Binder design against a Vibrio substrate-binding protein

The target surface considered here comprised a largely nonpolar strand, its flanking loops, and a helix bearing both charged and hydrophobic side chains. It belonged to a Vibrio ABC-type glycine betaine transport system substrate-binding domain-containing protein.

Target sequence: MLELGLHYEPYALWGVPDYVPEELVSEVSDLTKPEVVAKMKSDIQGITPGAGITRFSIKMMDEYSLTQAGYHFHTGTEEDCFTAFEKAVENKQWVIVPLYS

Starting minibinder, 90 residues: RRVRYLIPFSPADARRYARELGGELFDPAPGSRRFSMRLDGVRIPFRALLFGFSPREIRALARLSRADRRRVVDLYRRGRFEPLYAVLDQ

In silico complex, binder last:
């Protein structure tokens, strides 16, 4: 039996700050819950169009119908992504941050 | 500042797709969320693969030839995600 050998950490995932309640938001599919939509910042700030995290983000928007739920995904620079996250955390806003390495 | 990852694919989805695709789930560390799927002699780690791919992409991966799956592994290890997704979308 051959194993695929994919034991590295994923390069691309979404995250939320730890103050977002885990019982409400632990999976991407939880983002469409009415109580989560009501509190989560609707803008999701990513990075450049060519990045793996950007392709992942676009697929998550489609797979879980997040646009229909009211979310908007944006490309930009790494600075745009970092700044959007830092600003939201500074204000204790619930925010989705695309993570890459 | 601490960030918590969102799971892009639930354990229940993993079990359903394993049944649908004819794969076998196993947990290399009891009680962890790191279980893997064994499919056609290939181990697909939950954490490395399922968190990085949508359910639709996991289905596509299971249908690839052995050679294309090896190419996906190589591209993943190198962080070459754009060509990797091109292989999955073929």
């Amino acid at each position: 039996m051959l194993e695929l050998g994919l034991h590295y950490e994923p390069y691309a995932l979404w995250g939320v700050p730890d103050y977002v309640p885990e019982e409400l938001v632990s999976e991407v599919s939880d983002l469409t819950k009415p109580e989560v939509v009501a509190k989560m910042k609707s803008d999701i700030q990513g990075i450049t169009p060519g990045a793996g995290i950007t392709r992942f983000s676009i697929k998550m928007m489609d797979e879980y119908s997040l646009t229909q739920a009211g979310y908007h995904f944006h490309t930009g620079t790494e600075e745009d992504c970092f700044t959007a996250f830092e600003k939201a955390v500074e204000n204790k806003q619930w925010v989705i941050v695309p993570l890459y390495s | 500042r601490r960030v918590r990852y969102l799971i892009p694919f639930s354990p229940a989805d993993a079990r359903r797709y394993a049944r649908e695709l004819g794969g076998e789930l196993f947990d290399p560390a009891p009680g962890s969320r790191r279980f893997s799927m064994r499919l056609d002699g290939v181990r697909i780690p939950f954490r490395a693969l399922l968190f990085g791919f949508s359910p639709r992409e996991i289905r596509a991966l299971a249908r690839l030839s052995r050679a294309d799956r090896r190419r996906v592994v190589d591209l993943y290890r190198r962080g070459r995600f754009e060509p990797l997704y091109a292989v999955l979308d073929q």

All structures and binding effects were computed, not measured. Each round made swaps in the binder and compared the result with the baseline, the best design up to then.

Round 1. The swaps p.Phe9Ala + p.Ile44Tyr + p.Tyr76Phe fell in a loop, a strand and a helix. The starting binder could not be placed reliably, so its contacts were unknown. Introducing them left predicted binding about level. Redistributing aromatic groups did not settle the placement.

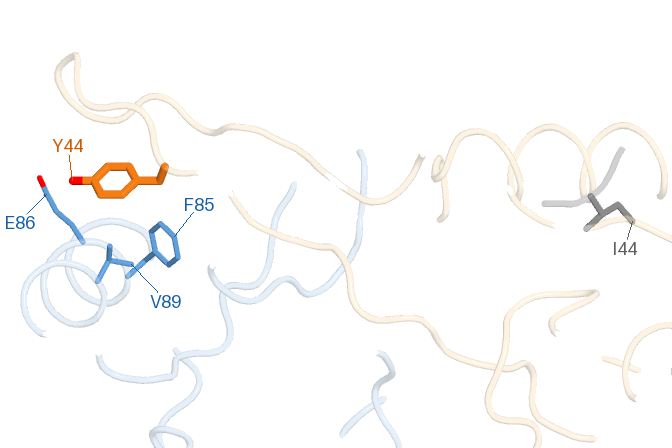
Binder p.Ile44Tyr (old side chain gray, new orange) near target Phe85, Glu86 and Val89 (blue), with the old binder overlaid on the new pose. In every panel, a dashed line is a polar contact in that particular model; the text counts only contacts that most of the models share.

Round 2. In one binder loop, p.Phe51Met + p.Gly52Arg removed a ring and added a charge: predicted binding was roughly flat against the baseline. No dependable contacts emerged.

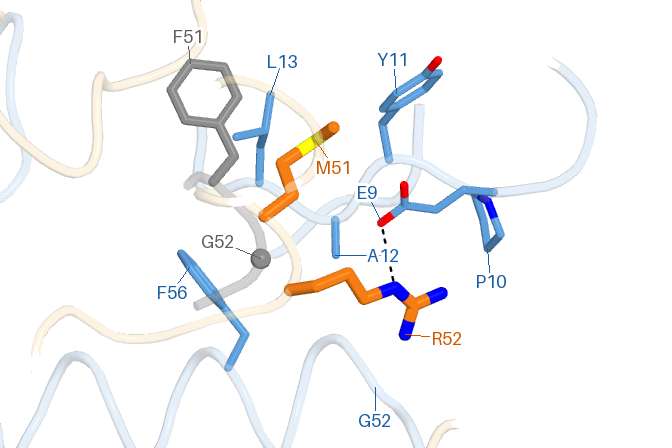
Binder p.Phe51Met + p.Gly52Arg near target Pro10, Leu13 and Phe56, old binder overlaid.

Round 3. The swaps p.Pro8Val + p.Pro11Ala + p.Ala48Gln replaced loop and helix prolines and added a helical amide. With them, the modelled binder held the target about as firmly, its position still uncertain.

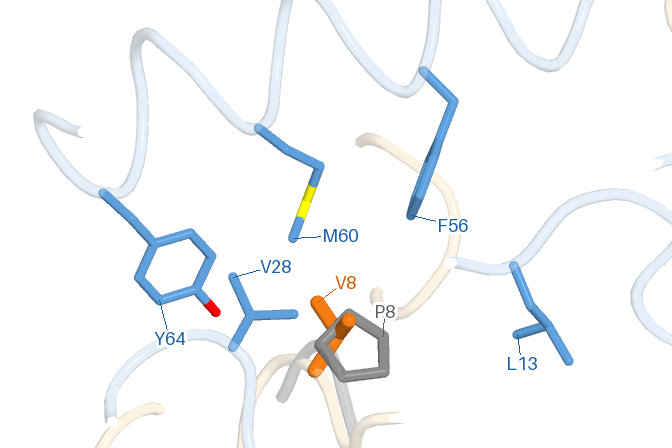
Binder p.Pro8Val near target Phe56, Met60 and Tyr64.

Round 4. Introduced into the binder's loops, p.Leu6Ile + p.Gly52Met + p.Ser54Thr gave a predicted affinity that was broadly conserved. The extra branching and bulk produced no trustworthy interface.

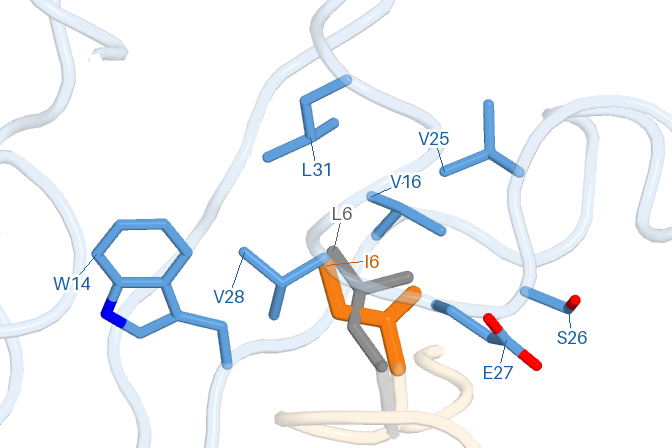
Binder p.Leu6Ile near target Trp14, Val16 and Val25.

Round 5. Here it was p.Leu6Phe + p.Arg38His + p.Arg77Leu, enlarging a loop residue and removing strand and helix arginines: predicted binding worsened. Without reliable contacts the cause was obscure, and the starting design remained the baseline.

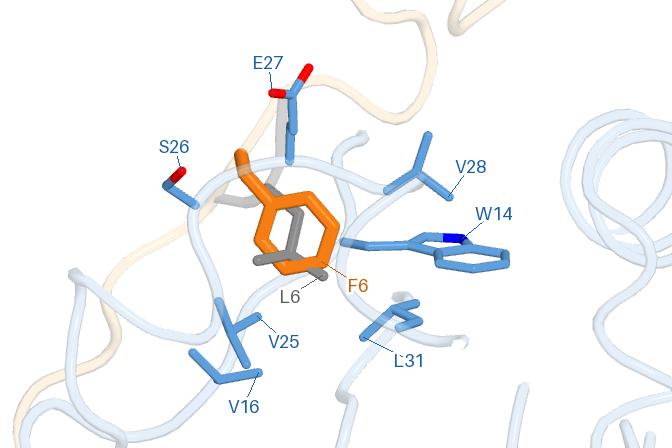
Binder p.Leu6Phe near target Trp14, Val28 and Leu31.

Round 6. The pair p.Tyr5Ile + p.Phe51Met removed rings from a strand and a loop. Introducing it left computed binding much the same and the placement unresolved.

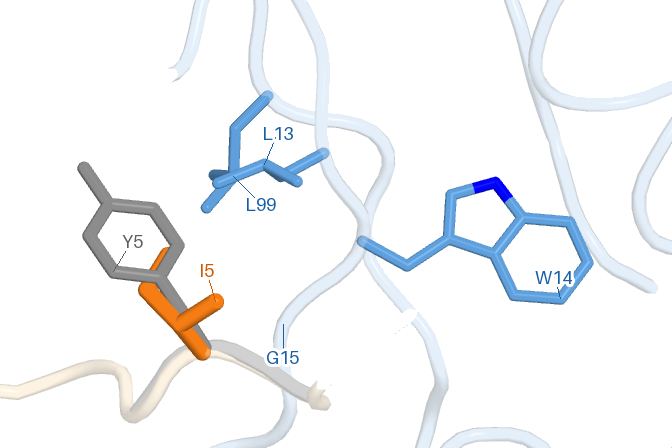
Binder p.Tyr5Ile near target Leu13 and Leu99.

Round 7. Next came p.Leu6Val + p.Ser54Thr + p.Glu57Asp, at loop and helix sites with no known partners: predicted binding was up sharply, and this became the baseline. Binder Val6 formed a backbone hydrogen bond with target Trp14 and nestled among target Val16, Val25 and Val28. Binder Thr54 lay against target Phe56, Lys59 and Met60 and hydrogen-bonded to target Glu63, while binder Asp57 formed salt bridges with target Arg55 and Lys59. Compact packing and complementary charge probably cooperated. No swap was isolated, and the threonine had appeared in round 4 without a gain.

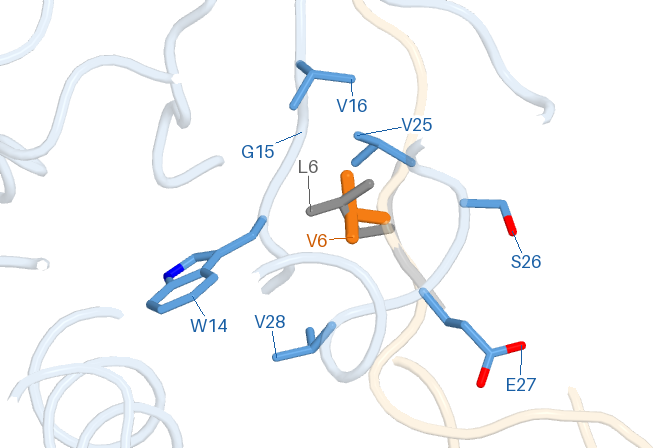
Binder p.Leu6Val near target Trp14, Val16, Val25 and Val28.

Round 8. Before p.Tyr5Ile + p.Phe51Met + p.Arg56Ser, the tyrosine touched target Leu13 and Leu99, the phenylalanine target Pro10 and Leu13, and the arginine target Asp62 and Glu63. With these swaps, the modelled binder held the target more firmly, and all were kept. Binder Ile5 retained target Leu13, Met51 only grazed the surface, and Ser56 hydrogen-bonded to target Lys59. Binder Arg4 gained contacts with target Val16 and Pro21. Smaller side chains may have improved the seating, although the first two swaps had done little on the starting design.

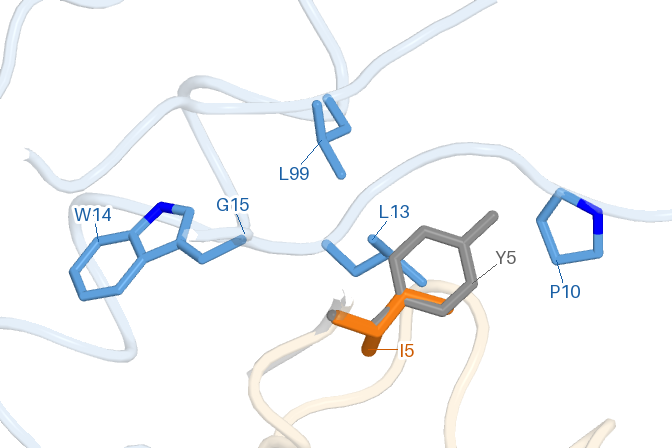
Binder p.Tyr5Ile near target Pro10, Leu13 and Leu99.

Round 9. The swaps p.Arg38Met + p.Val42Met + p.Pro55His replaced strand residues touching target Met1 and Leu2, and a helical proline against target Met60 and Glu63. Introduced together, they compromised predicted affinity. The methionines kept the old partners and the histidine bonded to target Glu63 and Tyr64, but binder Arg59 and Asp89 lost salt bridges to target Glu63 and Lys59, respectively. Those losses may have outweighed the new hydrogen bonds.

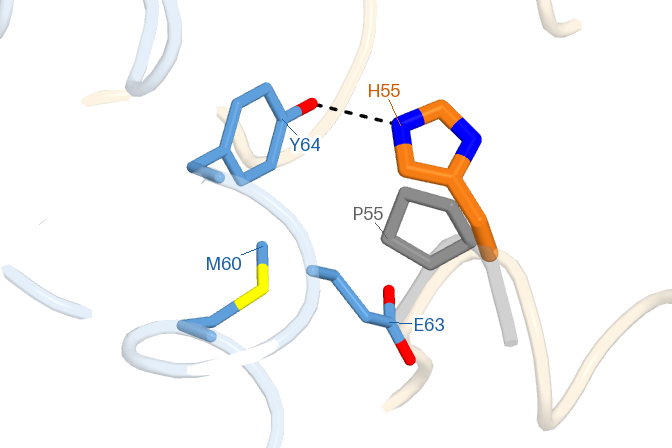
Binder p.Pro55His near target Met60, Glu63 and Tyr64.

Round 10. Before p.Arg4Tyr + p.Arg77Lys, binder Arg4 paired backbones with target Val16 and hydrogen-bonded to the backbone of target Val20, Pro21 and Val25. Binder Arg77 brushed target Leu4. As for the consequences, predicted binding worsened greatly. Neither replacement held a contact, and the binder moved. Tyrosine presumably could not reproduce arginine's spread of hydrogen-bond donors.

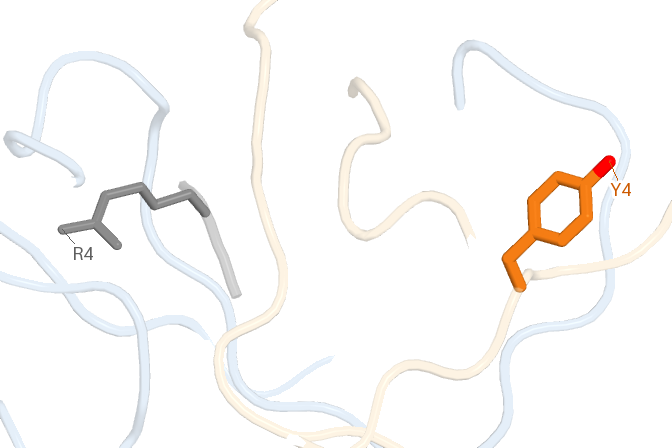
Binder p.Arg4Tyr, old binder overlaid, with no target residue near enough to draw.

Round 11. In p.Leu50Ile + p.Met51Ile + p.Thr54Glu, the first two old residues skimmed target Leu13, while the threonine rested on target Phe56, Lys59 and Met60. Introducing the set lowered predicted binding severely, and the binder could no longer be placed reliably. A long, charged glutamate may have suited that partly hydrophobic patch poorly, though the isoleucines could also have contributed.

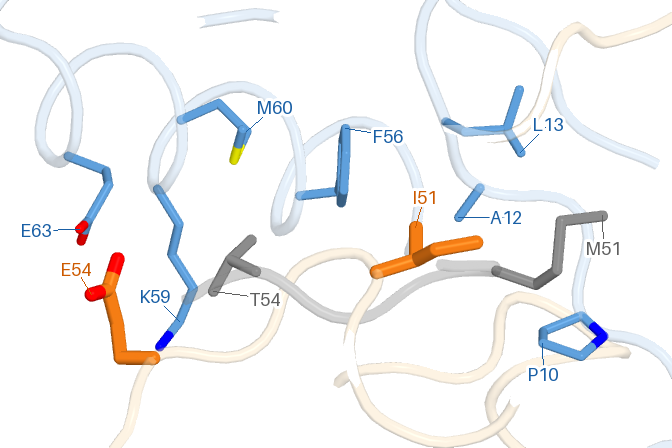
Binder p.Thr54Glu + p.Met51Ile near target Leu13, Phe56 and Met60, overlaid on the earlier pose.

Round 12. The swaps p.Gly41Leu + p.Val42Phe + p.Arg59Leu altered a backbone hydrogen bond and packing site at target Leu2, plus a salt bridge to target Glu63: predicted binding was down against the baseline. None of the new residues contacted the target steadily. Bulk may have disturbed the loop and strand, and leucine offered no charge for pairing.

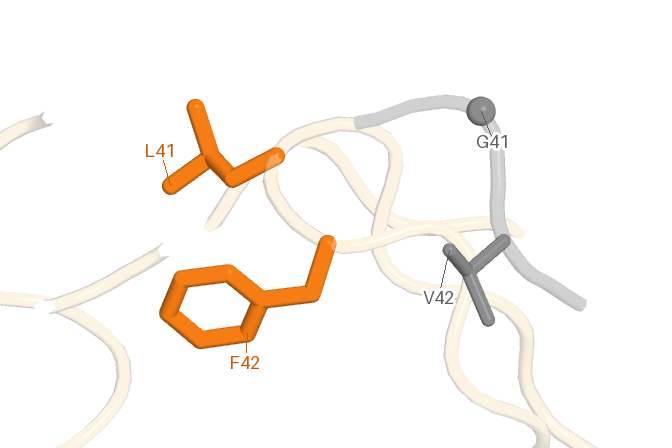
Binder p.Val42Phe + p.Gly41Leu, old binder overlaid, with no target residue in drawing range.

Round 13. Before p.Val6Ile + p.Val42Met + p.Tyr85Ala, the old residues touched the target's valine cluster, Leu2 and Arg55, respectively. With these swaps, the modelled binder held the target less firmly. Binder Ile6 reached further, to target Leu31, Met42 scarcely met target Leu2, and Ala85 still touched target Arg55. Binder Arg4 lost packing with target Val16 and its bond to target Pro21, suggesting that added bulk had unsettled the neighbouring strand.

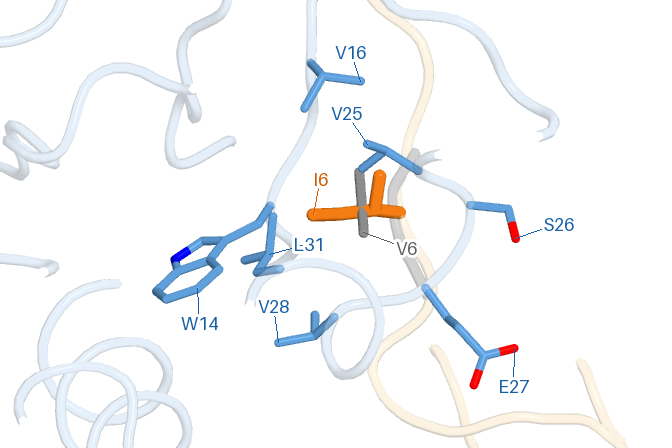
Binder p.Val6Ile near target Trp14, Val25 and Leu31.

Round 14. The pair p.Ala18Ile + p.Arg38Val replaced a helical alanine without lasting target contact and a strand arginine touching target Met1. Introduced into the binder, it improved predicted affinity and was carried forward. Neither new residue engaged the target steadily, so contacts did not explain the gain. Valine's preference for strands might have helped the fold.

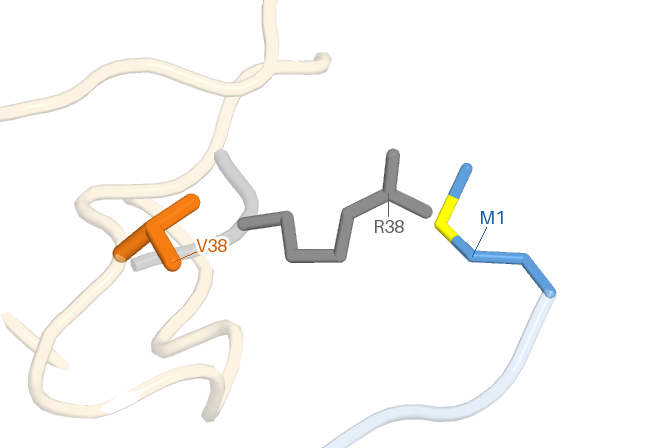
Binder p.Arg38Val with target Met1.

Round 15. Here it was p.Arg4Glu + p.Ile5Leu + p.Arg59Asp, at residues that respectively bonded to the target loop around Pro21, touched target Leu13 and paired with target Glu63: predicted binding worsened greatly. The binder shifted, neither acid found a partner, and the leucine just brushed target Leu99. Repulsion from target Glu22 and Glu63 was a plausible cause.

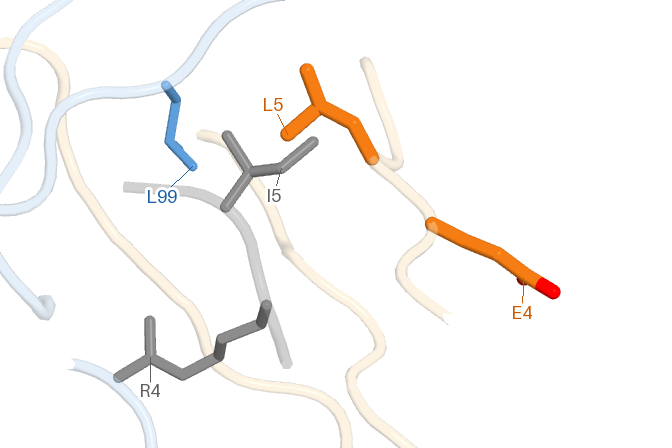
Binder p.Arg4Glu + p.Ile5Leu near target Leu99, old binder overlaid.

Round 16. The pair p.Arg4Met + p.Pro55Asn replaced the same loop-binding arginine and the proline against target Met60, Glu63 and Tyr64. Introducing it lowered predicted binding steeply. In an altered pose, the asparagine hydrogen-bonded to target Glu63 and Tyr64, while the methionine had no stable partner. Length without hydrogen-bond donors seemed insufficient at binder position 4.

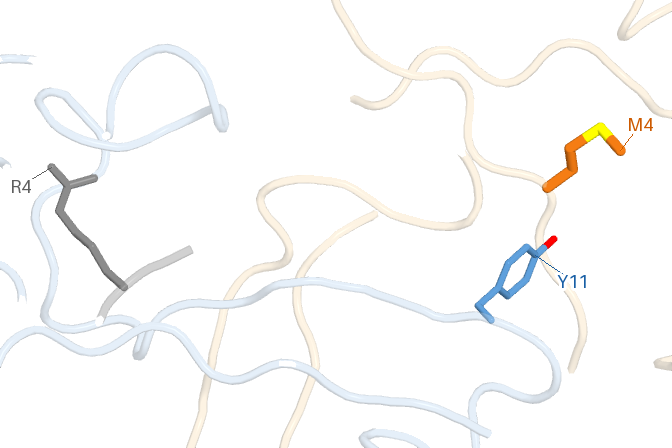
Binder p.Arg4Met near target Tyr11, old binder overlaid.

Round 17. Before p.Arg59Glu + p.Tyr85Phe + p.Asp89Gly, the arginine paired with target Glu63, the tyrosine leaned on target Arg55, and the aspartate bridged target Arg55 and Lys59. With these on the binder, predicted binding was far down against the baseline. The phenylalanine still touched target Arg55, but the other two positions lost contact, making the missing salt bridges the likelier cause.

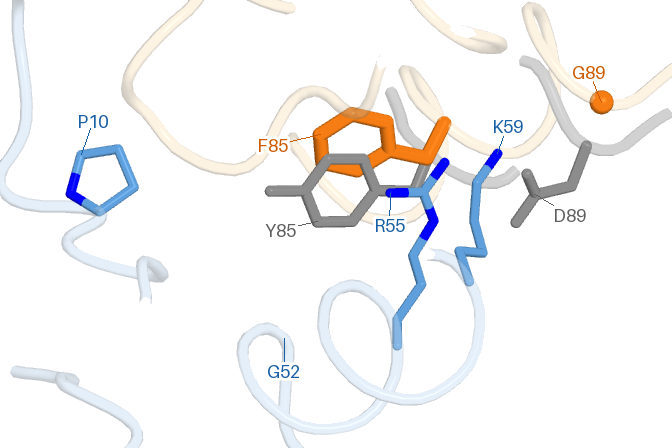
Binder p.Tyr85Phe + p.Asp89Gly near target Arg55 and Lys59.

The best design came from round 14, included the swaps of rounds 7 and 8, and was predicted to bind far better than the start.

Final sequence: RRVRIVIPFSPADARRYIRELGGELFDPAPGSRRFSMVLDGVRIPFRALLMGFTPSDIRALARLSRADRRRVVDLYRRGRFEPLYAVLDQ

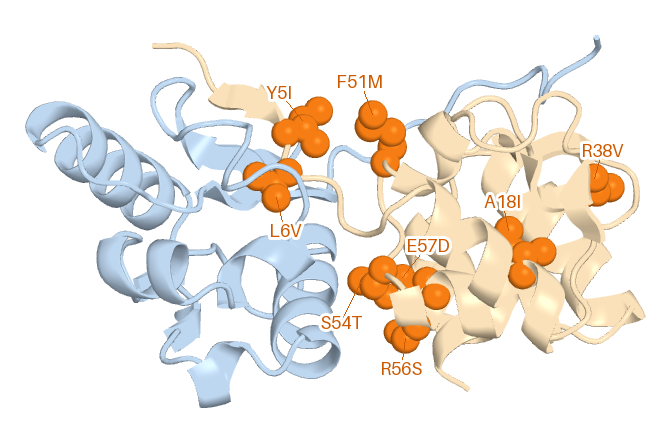
The final complex, with the target pale blue, the binder pale orange, and side chains differing from the start as orange spheres.

The predictions favored a binder whose residues 2 to 7 hydrogen-bonded along the backbone of the target's strand and adjoining loops. Within that binder segment, they favored arginine at position 4 as a hydrogen-bond donor, isoleucine at 5 against target Leu13, and a compact valine at 6 among the target's valines.

On the target helix, they favored small binder residues, Thr54, Pro55 and Ser56, with matched charges around them: binder Asp57 and Asp89 facing target Arg55 and Lys59, and binder Arg59 facing target Glu63. They disfavored replacing binder Arg4, enlarging Val6 or Val42, putting glutamate at 54, and removing the salt bridges at 59 and 89. Because swaps always came in groups, each single-position preference remained an inference.